Q: The target is a thioredoxin-like fold domain-containing protein from Bacillota.

Target sequence: MKKITMFYLDDCGYCHKAHKALEELYAENPDYEKIEIHAVEESKEPEFADKFDYYATPTFYVDDQKIFEAHIGMTYEQIKKEVKKVLDIAIN

Starting minibinder: RRLSRAERLRRIAQLFRRLVREARREFMRQNPGEAGEGEEAAEKNSKDEIEFYKKMNYYAYEIAAKRLLAALAAA

Folding the sequences together gives this model.
């Protein structure tokens, strides 16, 4: 399994949707819960976040590759689809 | 001893990214609870959420650009 790094902010609406998507995906396939996710709250670890080439939260990396970065206008279903893609890449 | 042009551009981009992210966080702190969408926010529509994040990005990129220019002038 590969490692996931997730950058988020506590007061970000898209981040809330991504967390909810993870909960639903874990319920649908418990094997996803076996994947290690290093969840980084950007404002608490700004120097670590500075090492990564993202602008918007949430952003997901698998190992060192950016797989998903949220954009304005994404629906919950679009976010869940991208989060599932992140999990599928990492579990492989 | 000198950074290449590509390396200097990469460092400027890194600084700008940091400044944009900082400015977005400032905006969110100044506007608490306005970005949220969840089960209890059923009356909010996606248009209001989109407008909030567009406004945040307009603020953040404008402020970050001004701060970047100031930082480069000070160096």
């Amino acid at each position: 399994m590969k490692k996931i790094t997730m950058f988020y902010l506590d007061d970000c609406g898209y981040c809330h949707k991504a967390h909810k998507a993870l909960e639903e995906l874990y319920a649908e396939n418990p094997d996803y819960e076996k994947i290690e996710i290093h969840a980084v709250e950007e404002s608490k670890e700004p120097e670590f976040a500075d090492k990564f080439d993202y602008y918007a939260t949430p952003t997901f990396y698998v190992d060192d590759q950016k797989i998903f970065e949220a954009h304005i206008g994404m629906t919950y279903e679009q976010i869940k689809k991208e989060v599932k893609k992140v999990l599928d890449i990492a579990i492989n | 001893r000198r950074l290449s042009r590509a390396e200097r551009l990469r460092r400027i981009a890194q600084l700008f990214r940091r400044l944009v992210r900082e400015a977005r966080r400032e905006f969110m702190r100044q506007n608490p609870g306005e970005a949220g969408e969840g089960e209890e926010a059923a009356e909010k529509n996606s248009k209001d959420e989109i407008e909030f994040y567009k406004k945040m990005n307009y603020y953040a990129y404008e402020i970050a650009a001004k701060r970047l220019l100031a930082a480069l002038a000070a160096a």

A: All structures and binding outcomes here are computed predictions, not assay results.

Q: Is M28N/N57L an upgrade over the starting binder?

A: No, it's a large predicted downgrade. Binder M28, on helix 1, rests against target L9, D11 and C12, while N57, on helix 2, grazes target I72. The mutant cannot be placed reliably, so its contacts are unknown. A short, polar asparagine may be a poor substitute for methionine's flexible packing, but either mutation could be responsible. The start remains the template, the design that mutations are made on.

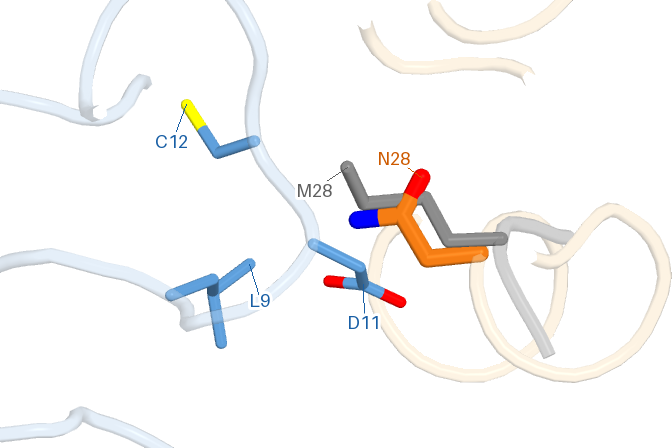
M28N beside target L9, D11 and C12, with the old side chain gray, the new one orange and target residues blue. Here and below, any dashes link polar atoms that lie close in one sampled model; a bond that most other predictions lack is treated as absent in the text.

Q: What would you expect E37D/I50E to do to binding strength?

A: Probably nothing, so the template stays. In the binder's loop, E37D gives up a faint contact with target H16. On helix 2, glutamate lies against target I72 and G73 as isoleucine does, perhaps using the carbon stretch of its side chain.

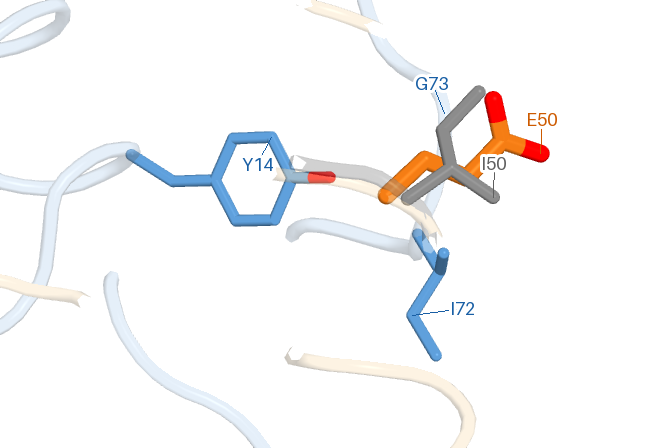
I50E with target Y14, I72 and G73.

Q: Does E39W weaken binding?

A: No, predicted binding looks unaffected. Binder E39, in the loop, has no lasting contact with the target, and tryptophan only brushes target H16. Elsewhere, binder R17 comes off target Y54. The large ring seems to find little surface to cover, and it is not kept.

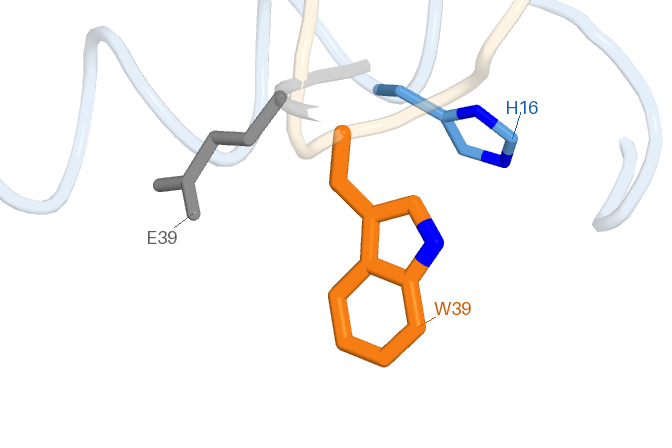
E39W near target H16, with the old binder laid onto the new pose.

Q: In the model, does E37D alone tighten or loosen the complex?

A: Neither; the modelled complex is about as tight as before. Aspartate settles against target H16, which glutamate only skims. The charge is the same, and the closer contact brings no evident benefit, so the template keeps E37.

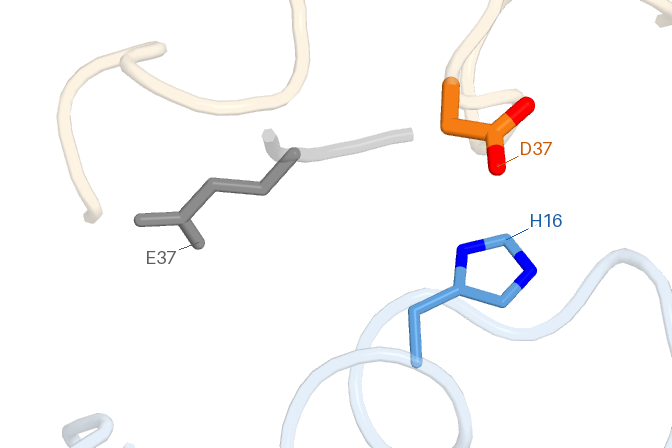
E37D beside target H16, with the old binder superimposed on the new pose.

Q: Is R25K/E37S an upgrade over the template?

A: No, it's a predicted downgrade. Binder R25, on helix 1, lies against target L9, E42 and S43 and forms a salt bridge with E42. Lysine retains only S43, and the loop serine loses the light touch on target H16. Binder R21 also loses its packing on target Y55 and its hydrogen bonds to the backbone of target A49 and Y54, although binder R17 gains a salt bridge to target D53. The lysine looks the likelier cause, but this round doesn't separate the two.

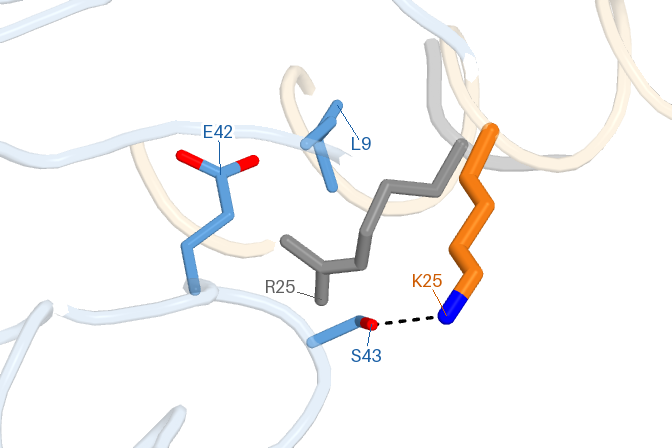
R25K with target L9, E42 and S43.

Q: What should V20E/R25L do to binding, if anything?

A: It is predicted to weaken it greatly. In the template, helix 1 residue V20 touches target Y55, and R25 pairs with target E42. The mutant has no dependable pose. Placing a charge against the aromatic ring and removing a salt bridge could both hurt.

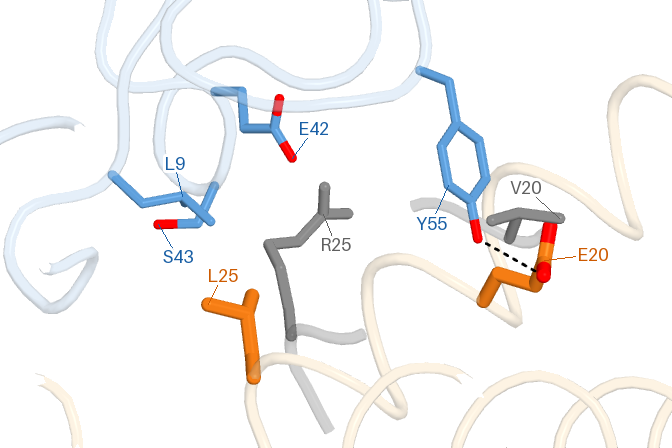
R25L and V20E with target L9, E42, S43 and Y55.

Q: Does V20F weaken binding?

A: No, it strengthens predicted binding, and this variant becomes the template. Both valine and phenylalanine sit against target Y55, but the aromatic ring plausibly offers the tyrosine a broader nonpolar surface. Binder R24 stops packing against that tyrosine, a loss the design apparently can afford.

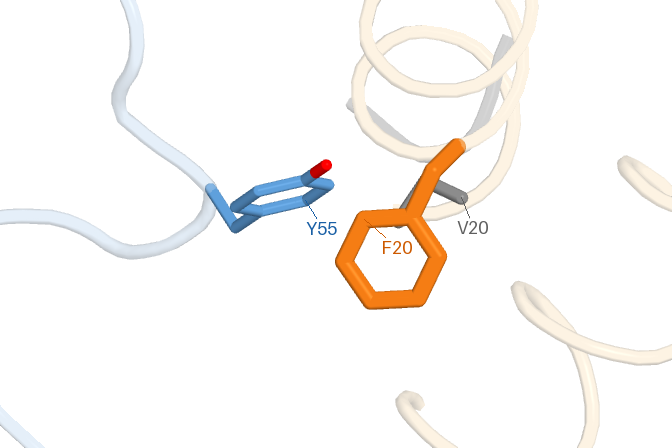
V20F against target Y55.

Q: Does R25K alone tighten or loosen the modelled complex?

A: It loosens the modelled complex sharply. Lysine keeps target S43 and finds a salt bridge to target D11, but gives up arginine's contacts with target L9 and E42. Binder R17 leaves target Y54 and gains a bridge to target D53, while binder R21 leaves target Y55. Positive charge alone seems insufficient: arginine's longer reach and flat, hydrogen-bonding tip may help seat this whole stretch of helix.

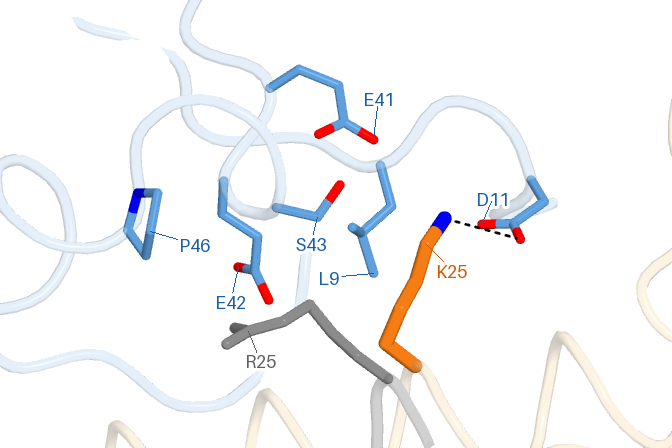
R25K among target L9, D11, E41, E42, S43 and P46.

Q: Would F20L/A35Q be an upgrade for binding?

A: No, the prediction is a downgrade. Leucine still meets target Y55, while glutamine loses the loop alanine's slight contacts with target D11 and G13. Binder F16 leaves Y55 as binder R24 and N57 pick it up. Binder R17 trades packing on target D53 and a hydrogen bond to the target's F52 backbone for a D53 salt bridge. Losing the aromatic ring may matter, though the loop mutation could contribute too.

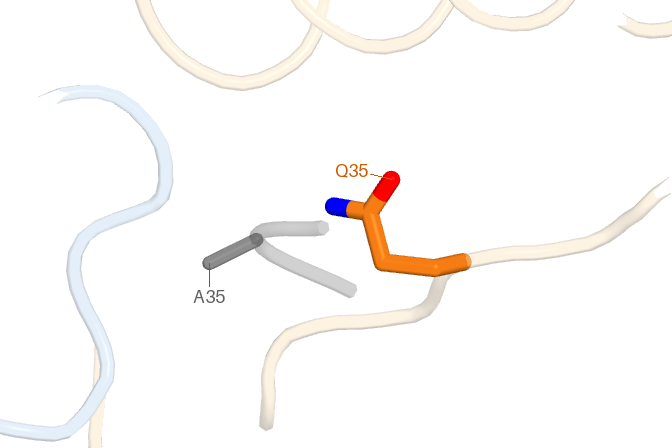
A35Q, with the old binder laid onto the new pose and no target residue close enough to draw.

Q: What effect would you expect from M28Q/E49D?

A: Probably weaker binding, going by the prediction. Binder M28 nestles against target L9 and C12, whereas glutamine only skims them and target D11. On helix 2, E49 forms a salt bridge with target K17 that aspartate doesn't maintain. Greater polarity at one site and shorter reach at the other are both plausible costs.

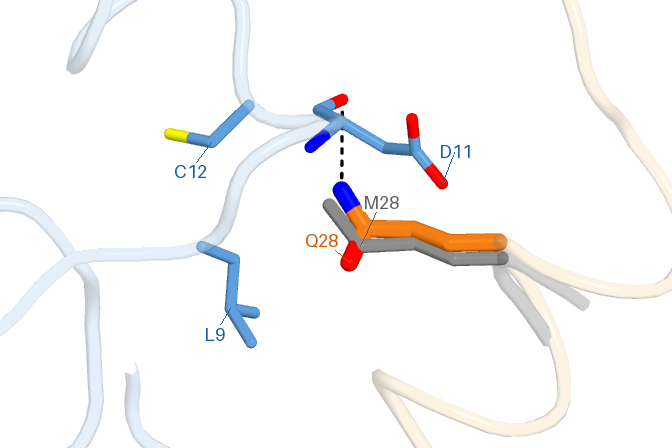
M28Q beside target L9, D11 and C12.

Q: Does R17P/E37A weaken binding?

A: Yes, severely, in the prediction. Binder R17, on helix 1, runs along target D53, Y54 and Y55 and hydrogen-bonds to the backbone of target F52. Proline keeps only Y55, and binder R21 loses its packing on target E42 and its own bond to F52. The loop alanine, meanwhile, contacts target D11 and bonds through its backbone to target H16. Proline tends to disrupt helices, making it the main suspect, though it isn't tested alone.

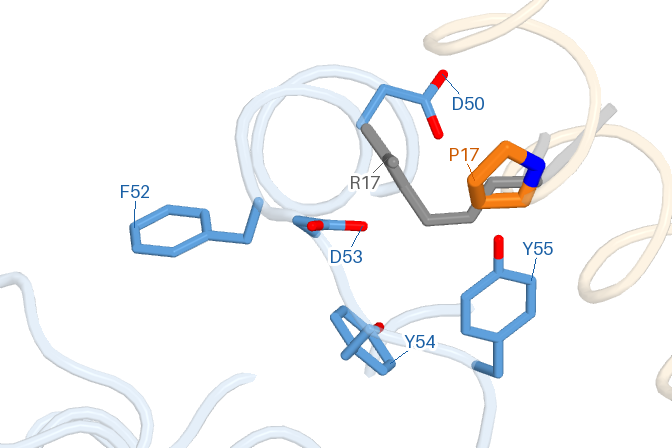
R17P with target D50, F52, D53, Y54 and Y55.

Q: In the model, does A41L tighten or loosen the complex?

A: Neither; modelled binding is essentially unchanged. Binder A41, in the loop, lightly touches target K17, and leucine finds no stable partner. The backbone of binder K44 gains a hydrogen bond to that lysine without apparent benefit, so the template stands.

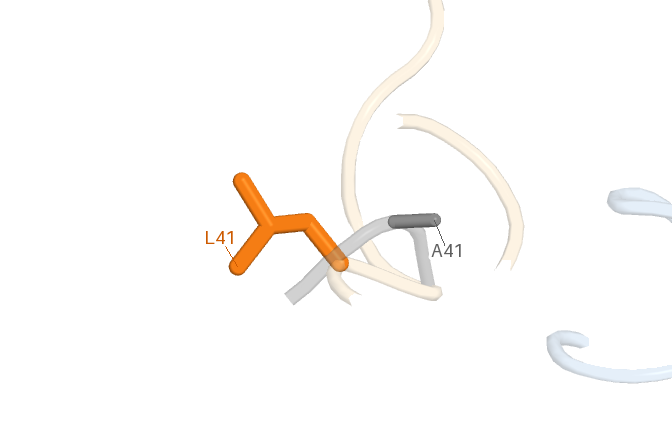
A41L, with no target residue near enough to draw.

Q: Is R21F/N57M an upgrade over the template?

A: No, it's a steep predicted downgrade. From helix 1, R21 contacts target E42, Y54 and Y55, forms a salt bridge with target D50, and hydrogen-bonds to the target backbone at A49, F52 and Y54. Binder N57 merely grazes target I72. Phenylalanine cannot supply those polar bonds, which is the likely problem, but the mutations come together and yield no trustworthy pose.

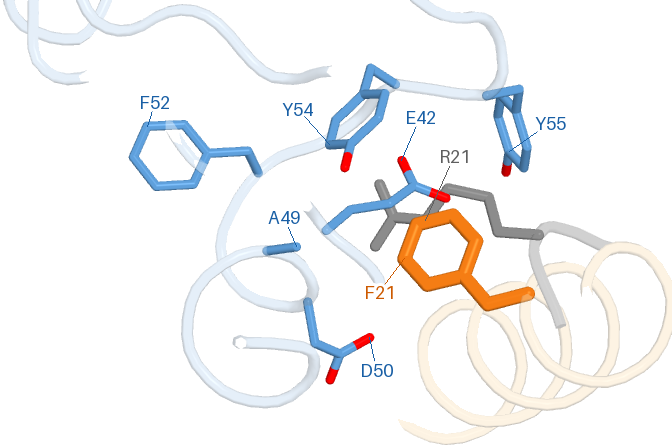
R21F among target E42, A49, D50, F52, Y54 and Y55.

Q: What would you expect D48K/A75Q to do to binding?

A: Probably strengthen it; the prediction improves, and both mutations join the template. Neither binder position 48, on helix 2, nor 75, at the chain's end, holds a steady target contact before or after. The contacts don't explain the gain, and neither mutation can be credited alone.

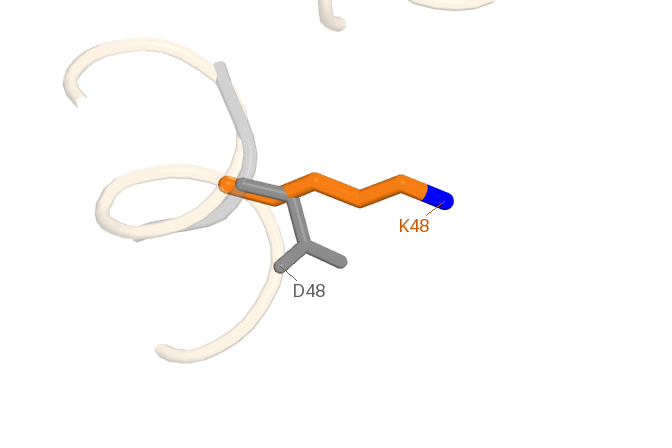
D48K, with no target residue within drawing range.

Q: Does E37A on its own weaken binding?

A: No, it strengthens predicted binding and is carried forward. In this template, E37 has no persistent target contact, whereas alanine tucks against target D11 and H16. Binder A35 gains a backbone-to-backbone hydrogen bond with target G13, while binder E49 stops touching target Y14. Removing a negative charge and some bulk near the acidic D11 may let the loop settle closer. This also points to proline as the trouble in R17P/E37A.

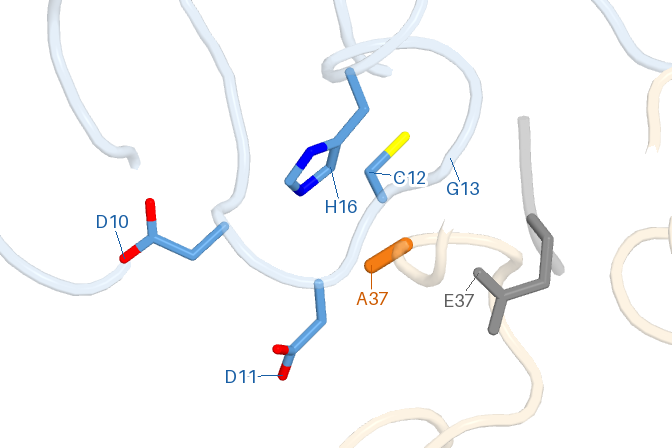
E37A with target D10, D11, C12, G13 and H16, the old binder overlaid on the new pose.

Q: Does Q14M tighten or loosen the computed complex?

A: Neither; computed binding is about the same, and the template keeps Q14. This helix 1 glutamine only brushes target D50, and methionine makes no sustained contact. Binder R17 gains a hydrogen bond to the target backbone at D50 while binder R24 loses its bond at Y55, changes that may offset each other.

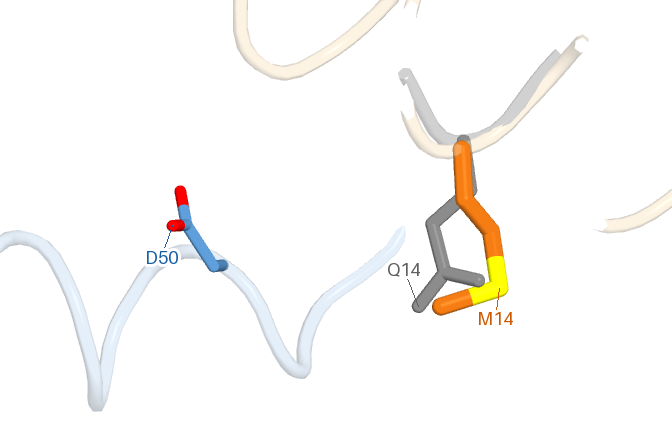
Q14M near target D50.

Q: Is R24Y an upgrade for binding?

A: No, it's a major predicted downgrade. Binder R24, on helix 1, hydrogen-bonds to the backbone of target Y55 and leans on target A56. Tyrosine keeps A56, reaches target L9 and hydrogen-bonds to target T57, and binder R17 and M28 gain contacts too. However, R17 leaves target Y54, and binder R21 loses its packing on target E42 and its bond to the Y54 backbone. The ring may win its local contacts by unsettling more valuable ones nearby.

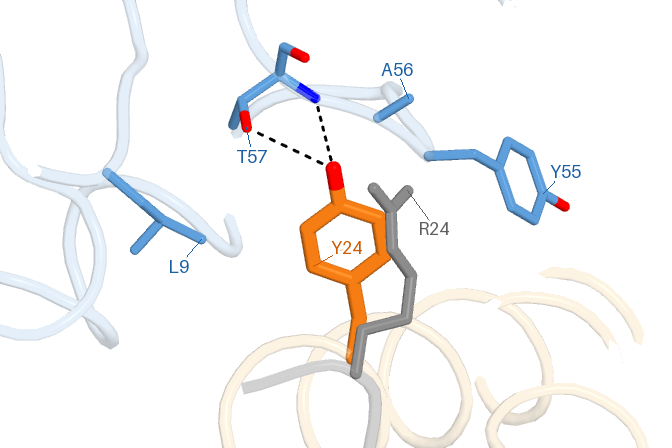
R24Y with target L9, Y55, A56 and T57.

Q: Which design is best overall?

A: The one carrying V20F/E37A/D48K/A75Q. It is predicted to bind far better than the start, with a confidently modelled interface.

Its sequence: RRLSRAERLRRIAQLFRRLFREARREFMRQNPGEAGAGEEAAEKNSKKEIEFYKKMNYYAYEIAAKRLLAALAAQ

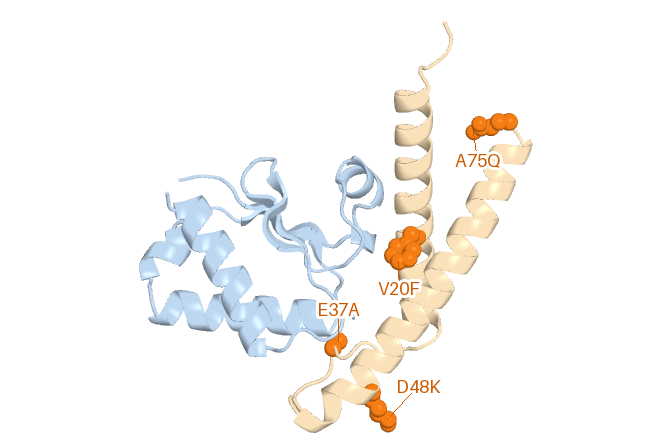
The whole final complex, with the target pale blue, the binder pale orange and side chains that differ from the start as orange spheres.

Q: What does this target want from a binder?

A: The predictions favor an arginine-rich face on helix 1. Binder R17, R21 and R24 bond to the target backbone around the F52 to Y55 loop, while R21 and R25 pair with target D50 and E42, respectively. They also favor an aromatic ring at binder position 20 against target Y55, and possibly methionine at 28 against target L9.

In the binder's loop, small, uncharged alanine is preferred at 37, beside target D11 and H16. Helix 2 supplies E49 for target K17, Y53 for target G13 and Y14, and I50 and K54 for target I72, with position 50 appearing to tolerate glutamate.

Extra bulk at binder positions 39 and 41 earns nothing in the model. The predictions argue against lysine at 25, tyrosine at 24 and, most likely, proline at 17, and they favor preserving the network around binder R21 over adding contacts at its expense.